Biochemist: The target is a DUF6221 family protein from Streptomyces: MTDVLVAFLKARLDEDEQAARAVGFERIETGEYMWNSKYLLLQGGAGGESKATAEFDGDLAVHIARHDPARTLREVEAKRRIIERHSSHSMGSCRTCERPHWGVQVCDHCERTAPCPDLRDLALPYSDHPEYEEALRS

The starting design is a 72-residue minibinder: SRRERLRARFLRSIARASRELREEYGVPPEEVARYARAGIALFDYASTLDPRIASAVARPIPGHLHFRFSRS

Predicted starting complex, target first:
């Protein structure tokens, strides 16, 4: 059922949010340090100024800075909005399906058989979670 | 685990660098503790994103701690 999948997604997003907020900084900027190395400046969070400078291998620094806590929080918010739009469903017929179905639950937003492909796609990042398969089956 | 052993070595280097920062550079203990926590938080966050980190070292510099993380 869509309700089980939505509950699974909300729980995973709450965990992601909590992890991002726990680190004590929000943004990471990079700067040049040596050939093949960059430094990171930690910014934001309670207490304000960054006092940690860290040298990383350059490709590692870019990856970490690209996925800073602030970005994680924005991603969580966007995913929550998508879940909200696709969480409502009604008994109906799926006209947009490859084969039309009567008397099934249909997503009120996209008119596909619920749980809709968009909710299933949002679950993919959590495919290694022990409850993932069960969440998709209902 | 390998990550836990690396983290333990990093914490020991932080302890050494923190003592030098307090004793040689005169940085107040509360500030040193704040710098150390920031380094640990960064290590934990970065190692979650990329498990290839194989070296993590802290060094004192005038006024704060400098950290180096690398794959080798």
């Amino acid at each position: 059922m869509t309700d089980v999948l939505v509950a699974f997604l909300k729980a995973r997003l709450d965990e992601d949010e909590q992890a991002a907020r726990a680190v004590g900084f929000e943004r990471i900027e990079t700067g040049e340090y040596m050939w093949n190395s960059k430094y990171l400046l930690l910014q934001g969070g309670a207490g304000g100024e960054s006092k940690a400078t860290a040298e990383f291998d350059g490709d590692l620094a870019v990856h970490i800075a690209r996925h800073d806590p602030a970005r994680t929080l924005r991603e969580v918010e966007a995913k929550r909005r998508i879940i909200e739009r696709h969480s409502s469903h009604s008994m109906g017929s799926c006209r947009t399906c490859e084969r039309p179905h009567w008397g099934v639950q249909v997503c009120d937003h996209c008119e596909r058989t619920a749980p809709c492909p968009d909710l299933r796609d949002l679950a993919l990042p959590y495919s290694d979670h022990p409850e993932y398969e069960e969440a998709l089956r209902s | 685990s390998r990550r836990e052993r690396l983290r333990a070595r990093f914490l020991r280097s932080i302890a050494r660098a923190s003592r030098e920062l307090r004793e040689e550079y005169g940085v107040p203990p509360e500030e040193v503790a704040r710098y150390a926590r920031a380094g640990i938080a960064l290590f934990d966050y970065a190692s979650t994103l990329d498990p290839r980190i194989a070296s993590a070292v802290a060094r004192p510099i005038p006024g704060h701690l400098h950290f180096r993380f690398s794959r080798s």

How does it sit?

Structural biologist: On its second helix, A41, L42, Y45, A46 and L49 cover a largely hydrophobic surface that includes target V23, F25, F56, I64 and H67. Its second strand pairs with a target strand, F67 and F69 making backbone hydrogen bonds along target T53 to E55. These structures and all binding effects are computed, not measured, and may be mistaken.

Biochemist: Call the best design so far the reference. How does Y45L+F67R compare with the starting one?

Structural biologist: It is predicted to bind more weakly. Binder Y45 lies against target V23, F25 and H67 to P69 and hydrogen-bonds to the H67 backbone, while binder F67 covers target A52 and A54. The mutant has no reliable placement. Leucine cannot make that side-chain bond, and arginine seems ill suited to alanines, but either could be responsible.

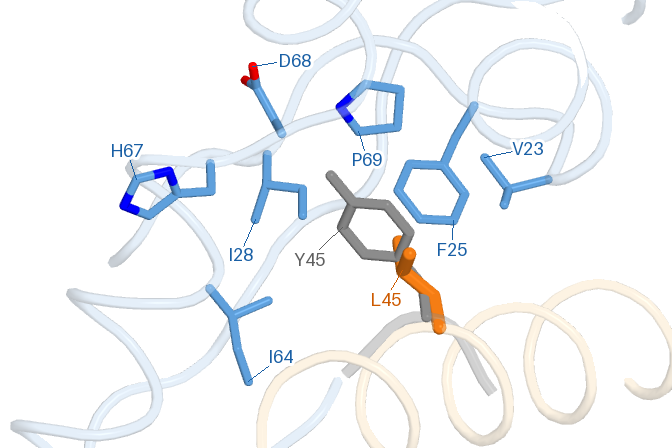
Y45L overlaid on the earlier pose near target F25, H67 and P69, with the old side chain gray, the new one orange and target residues blue. The close-ups each come from a single predicted structure, whose polar contacts are dashed; some don't hold up in repeat predictions, and the text doesn't count them.

Biochemist: What is the expected effect of R68E+R71Y?

Structural biologist: It is expected to diminish binding. Binder R68 and R71 form salt bridges with target E55 and D59, respectively. Where the mutant sits is uncertain, but removing both positive charges and adding a negative one plausibly suits this acidic stretch poorly.

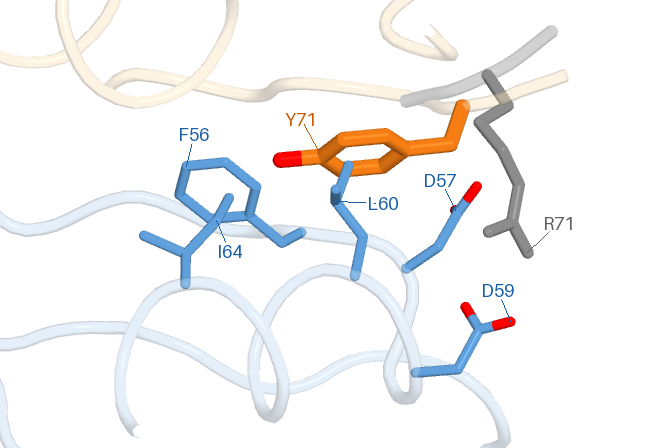
R71Y overlaid on the earlier pose, beside target D57, D59 and L60.

Biochemist: After F69W, how well does it bind?

Structural biologist: Probably about as well as before, by the prediction, so the reference stays. Tryptophan keeps the packing against target A54 and F56 and the backbone pairing with E55. Binder H64 gains a hydrogen bond to the target K51 backbone, while binder L42 leaves target F56. Position 69 appears to accept a larger ring without benefiting.

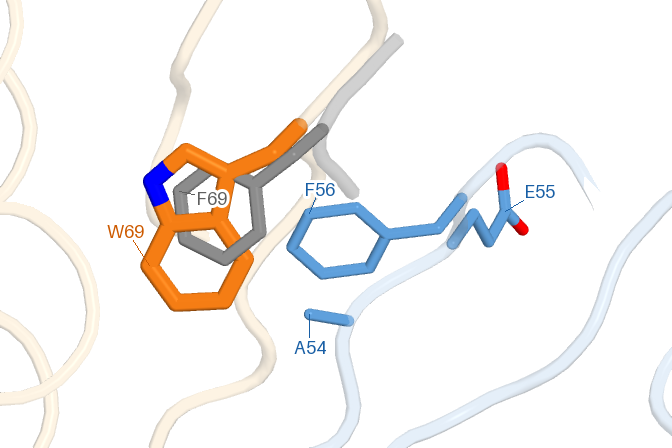
F69W beside target A54, E55 and F56.

Biochemist: Does A41W undermine what the reference does well?

Structural biologist: No, it builds on it, with a large predicted gain, and becomes the reference. Alanine reaches only target V23, whereas tryptophan also reaches F25, I28, I64 and P69, presumably burying much more hydrophobic surface. Binder R34 and R37 gain hydrogen bonds to the backbones of target A46 and A22. Binder Y45 gives up target V23, F25 and its bond to H67, and now bonds to target H63.

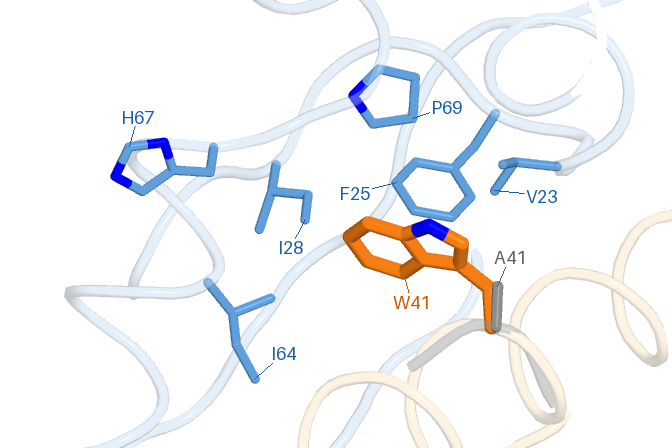
A41W near target V23, F25, I28 and I64, with the old binder overlaid on the new pose.

Biochemist: Does R37M weaken binding?

Structural biologist: Yes, greatly, in the prediction. Methionine's side chain cannot replace arginine's hydrogen bond to the target A22 backbone. Losing that bond or the charge may explain it, though there is no dependable mutant structure to check.

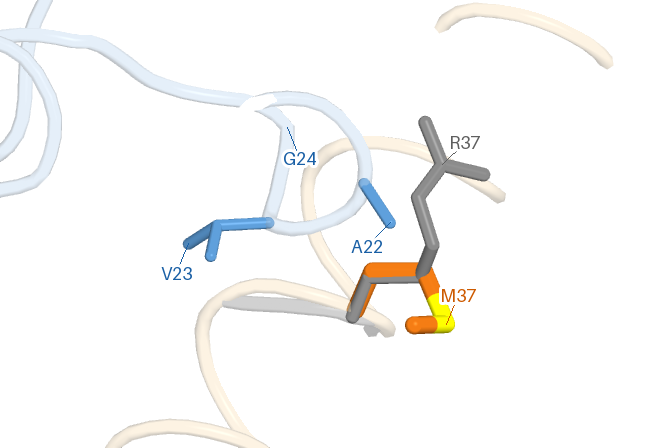
R37M overlaid on the earlier pose, near target A22, V23 and G24.

Biochemist: How does A38W+L49V bind compared with the reference?

Structural biologist: Far more weakly, as modelled. Binder A38 rests on target F25, and binder L49 on target L60 and H63. The mutant finds no convincing position. A second tryptophan one helical turn from binder W41 might crowd the interface, but the shorter valine could also contribute.

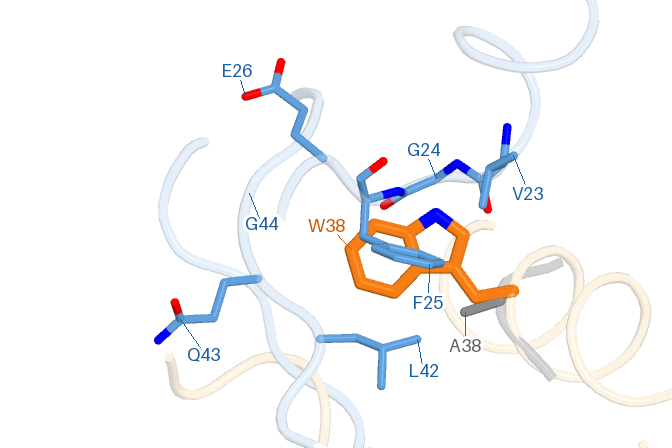
A38W overlaid on the earlier pose, near target G24, F25 and L42.

Biochemist: What should W41M+Y45W do to binding?

Structural biologist: It is expected to enhance it, and both mutations enter the reference. Binder Y45 contacts target H63, I64 and H67; its replacement spreads across target A20, V23, F25, H67, D68, P69 and T72 and hydrogen-bonds to the H67 backbone. Binder M41 keeps target V23 and F25, trading I28, I64 and P69 for G24 and L42.

The large ring seems to take over the patch from position 45, with flexible methionine fitting alongside, though neither mutation is isolated. The bonds from binder R34 and R37 disappear, so this arrangement apparently does without them.

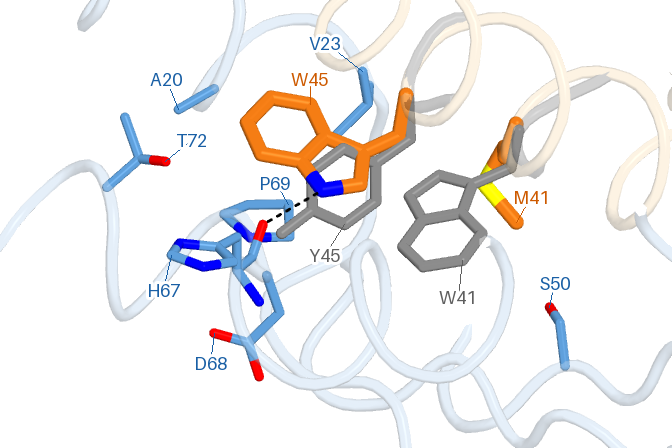
W41M+Y45W near target A20, V23, H67 and P69, with the old binder overlaid on the new pose.

Biochemist: How well does it bind after H66L?

Structural biologist: Probably far less well, going by the prediction. Binder H66 hydrogen-bonds to target T53 and lies along T53 to E55. Leucine holds no lasting contact, the binder shifts, and its L42 loses target L42 and F56. This suggests that a polar side chain here helps align the whole interface.

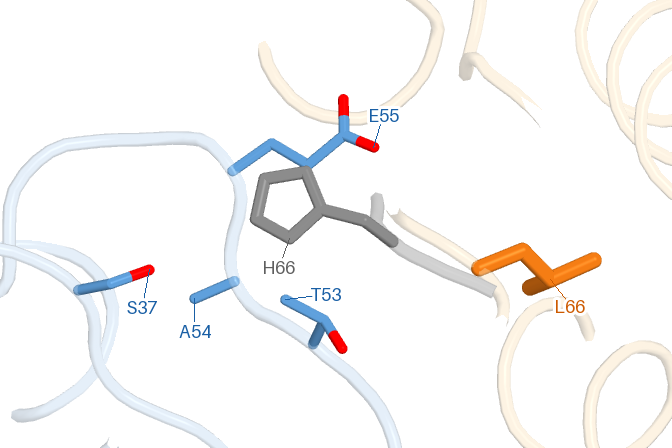
H66L with target S37, T53, A54 and E55.

Biochemist: On this reference, does A38W+L49V undermine anything?

Structural biologist: Yes, predicted binding is weaker. Binder A38 only grazes the target, while tryptophan settles against target S50, K51 and A52. Valine keeps leucine's partners, target I64 and H67. However, binder F67 loses target A52 and binder I61 loses target Y33, so the tryptophan may gain its contacts at the strands' expense.

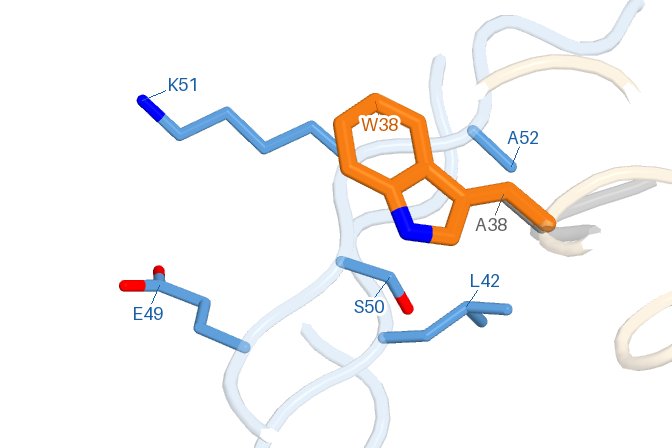
A38W beside target S50, K51 and A52.

Biochemist: Does M41S+T48Q weaken binding?

Structural biologist: Yes, the computed loss is large. Binder M41 covers target V23, G24, F25 and L42, whereas binder T48 just brushes target A19. Small, polar serine is thus the likelier cause, but the mutations come together and the mutant cannot be placed reliably.

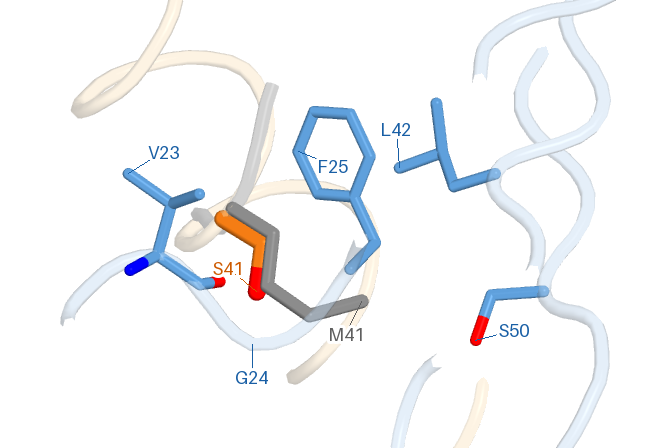
M41S overlaid on the earlier pose, near target V23, F25 and L42.

Biochemist: How does A38W+F69H compare with the reference?

Structural biologist: It is predicted to bind much more weakly. Binder F69 sits on target A54 and F56 and pairs with the E55 and D57 backbones; histidine maintains none of this. The binder moves, with W38 touching only target K51. Since tryptophan is tolerated at 69 in the starting design, that site may need a more hydrophobic ring than histidine, although A38W could share the blame.

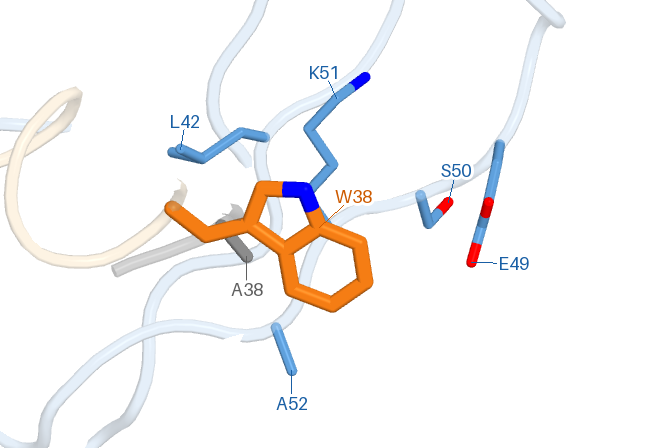
A38W with target L42, S50, K51 and A52.

Biochemist: What effect is expected from L49R+F67H?

Structural biologist: It is expected to diminish binding sharply. Arginine abandons leucine's contacts with target I64 and H67 and scarcely reaches T72. Histidine loses phenylalanine's packing on target A52 and A54 along with the strand pairing, and the binder is displaced. Both put polar groups at hydrophobic contacts, so either may be costly.

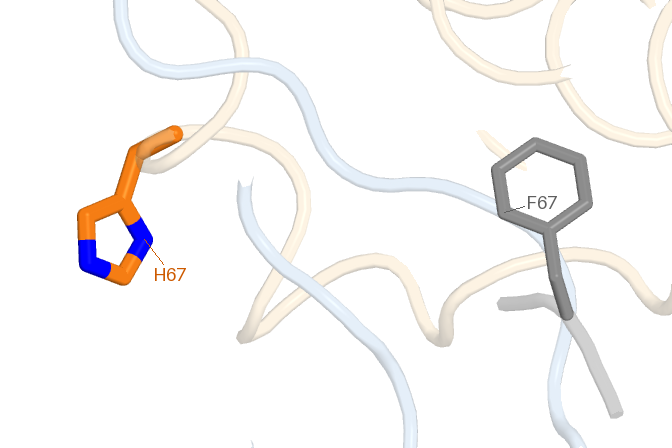
F67H, with the old binder overlaid on the new pose.

Biochemist: And how well does it bind after A46S+F67L?

Structural biologist: Probably much less well, according to a prediction that leaves its position unresolved. Binder A46 sits against target I64, where a hydroxyl may be unwelcome. Leucine at 67 stays hydrophobic but lacks the flat ring that covers target A52 and A54. Their effects cannot be separated.

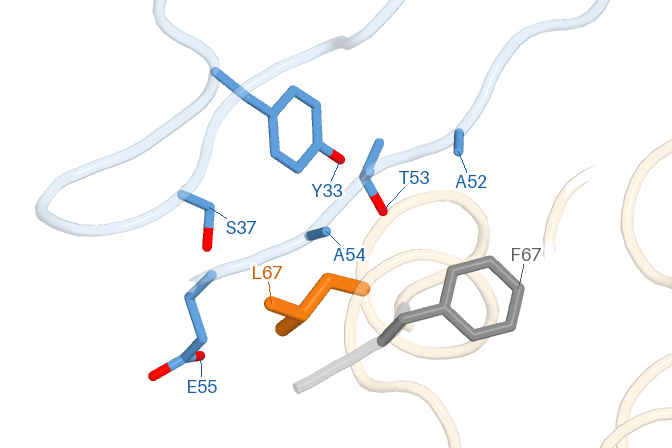
F67L overlaid on the earlier pose, near target A52, T53 and A54.

Biochemist: Does F67W+R71K undermine the reference's strengths?

Structural biologist: Yes, severely, as modelled. Binder F67's packing and strand pairing vanish, as does binder R71's backbone hydrogen bond with target D57. The binder shifts, and neither new residue stays in contact. Tryptophan may be too bulky at 67, or lysine may substitute poorly despite keeping the charge.

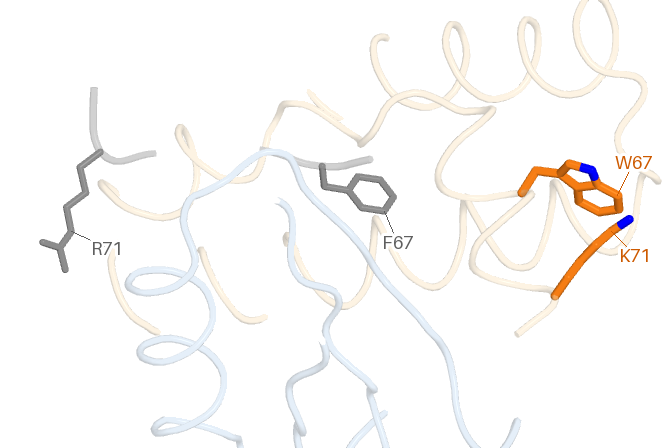
F67W+R71K, with the old binder overlaid on the new pose.

Biochemist: Does L49V+S70T weaken binding?

Structural biologist: No, it is predicted to strengthen it, and this mutant becomes the reference. Valine retains target I64 and H67, while threonine rests against target D57, which serine hardly reaches. Binder H66 switches its hydrogen bond from target T53 to S37. Threonine's branched side chain favors strands and may steady this one. L49V also appears in losing mutants, which hints that S70T helps, but neither is tested alone.

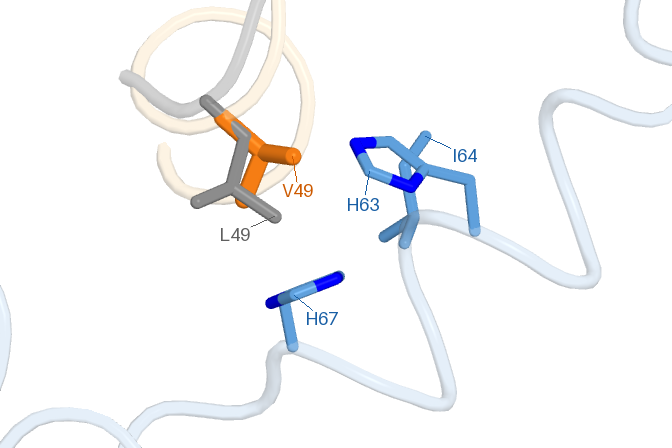
L49V beside target H63, I64 and H67.

Biochemist: How does F69Q+T70Y bind compared with that reference?

Structural biologist: Far more weakly, the prediction says. Binder F69's hold on target A54 and F56 and binder T70's on target D57 are lost, and neither replacement finds a stable partner. The binder rearranges so that its R59 pairs with target E55, while its F67 loses the backbone bond to target T53. Removing the ring at 69 plausibly unseats the strand, though bulky tyrosine may contribute.

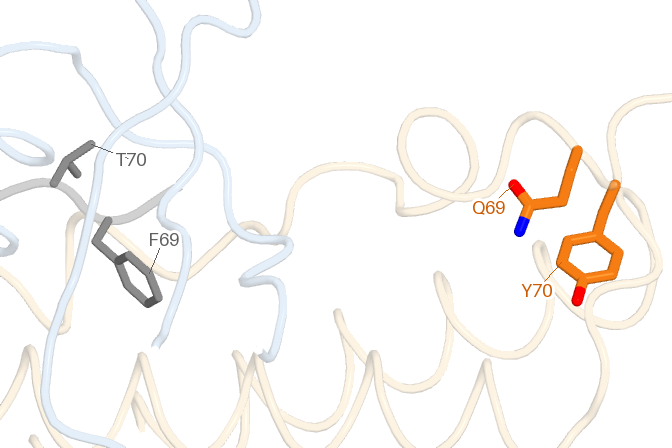
F69Q+T70Y, with the old binder overlaid on the new pose.

Biochemist: Which design is best overall?

Structural biologist: The one carrying A41M+Y45W+L49V+S70T relative to the start. Its interface is confidently modelled, and its predicted binding is far better than the starting design's: SRRERLRARFLRSIARASRELREEYGVPPEEVARYARAGIMLFDWASTVDPRIASAVARPIPGHLHFRFTRS

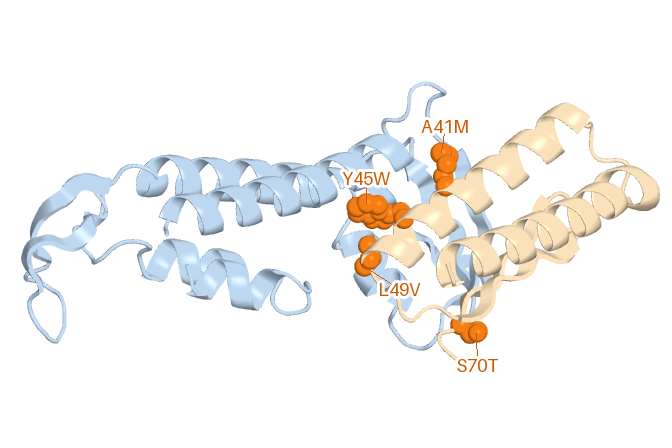
The final complex, with the target pale blue, the binder pale orange and the side chains of A41M+Y45W+L49V+S70T as orange spheres.

Biochemist: So what does this target want from a binder?

Structural biologist: The predictions favor a hydrophobic helix face beside a paired strand. On the binder's helix, that means a large aromatic, W45, against target V23, F25 and H67 to P69, with flexible M41 alongside. Binder L42 covers target L40, L42 and F56, and compact, nonpolar binder A46 and V49 meet target I64.

On the binder's strand, they favor hydrogen-bonding histidine at 66, phenylalanine at 67 and a hydrophobic ring at 69, with backbone pairing along target T53 to D57. The best design also has threonine at 70 and keeps arginines at 68 and 71 near the target's acidic residues.

They disfavor leucine at binder position 66. With less certainty, because those mutations come in pairs, they also disfavor tryptophan at 38, polar replacements at 41, 46, 49 or 69, replacing F67, and stripping the positive charges from 68 and 71.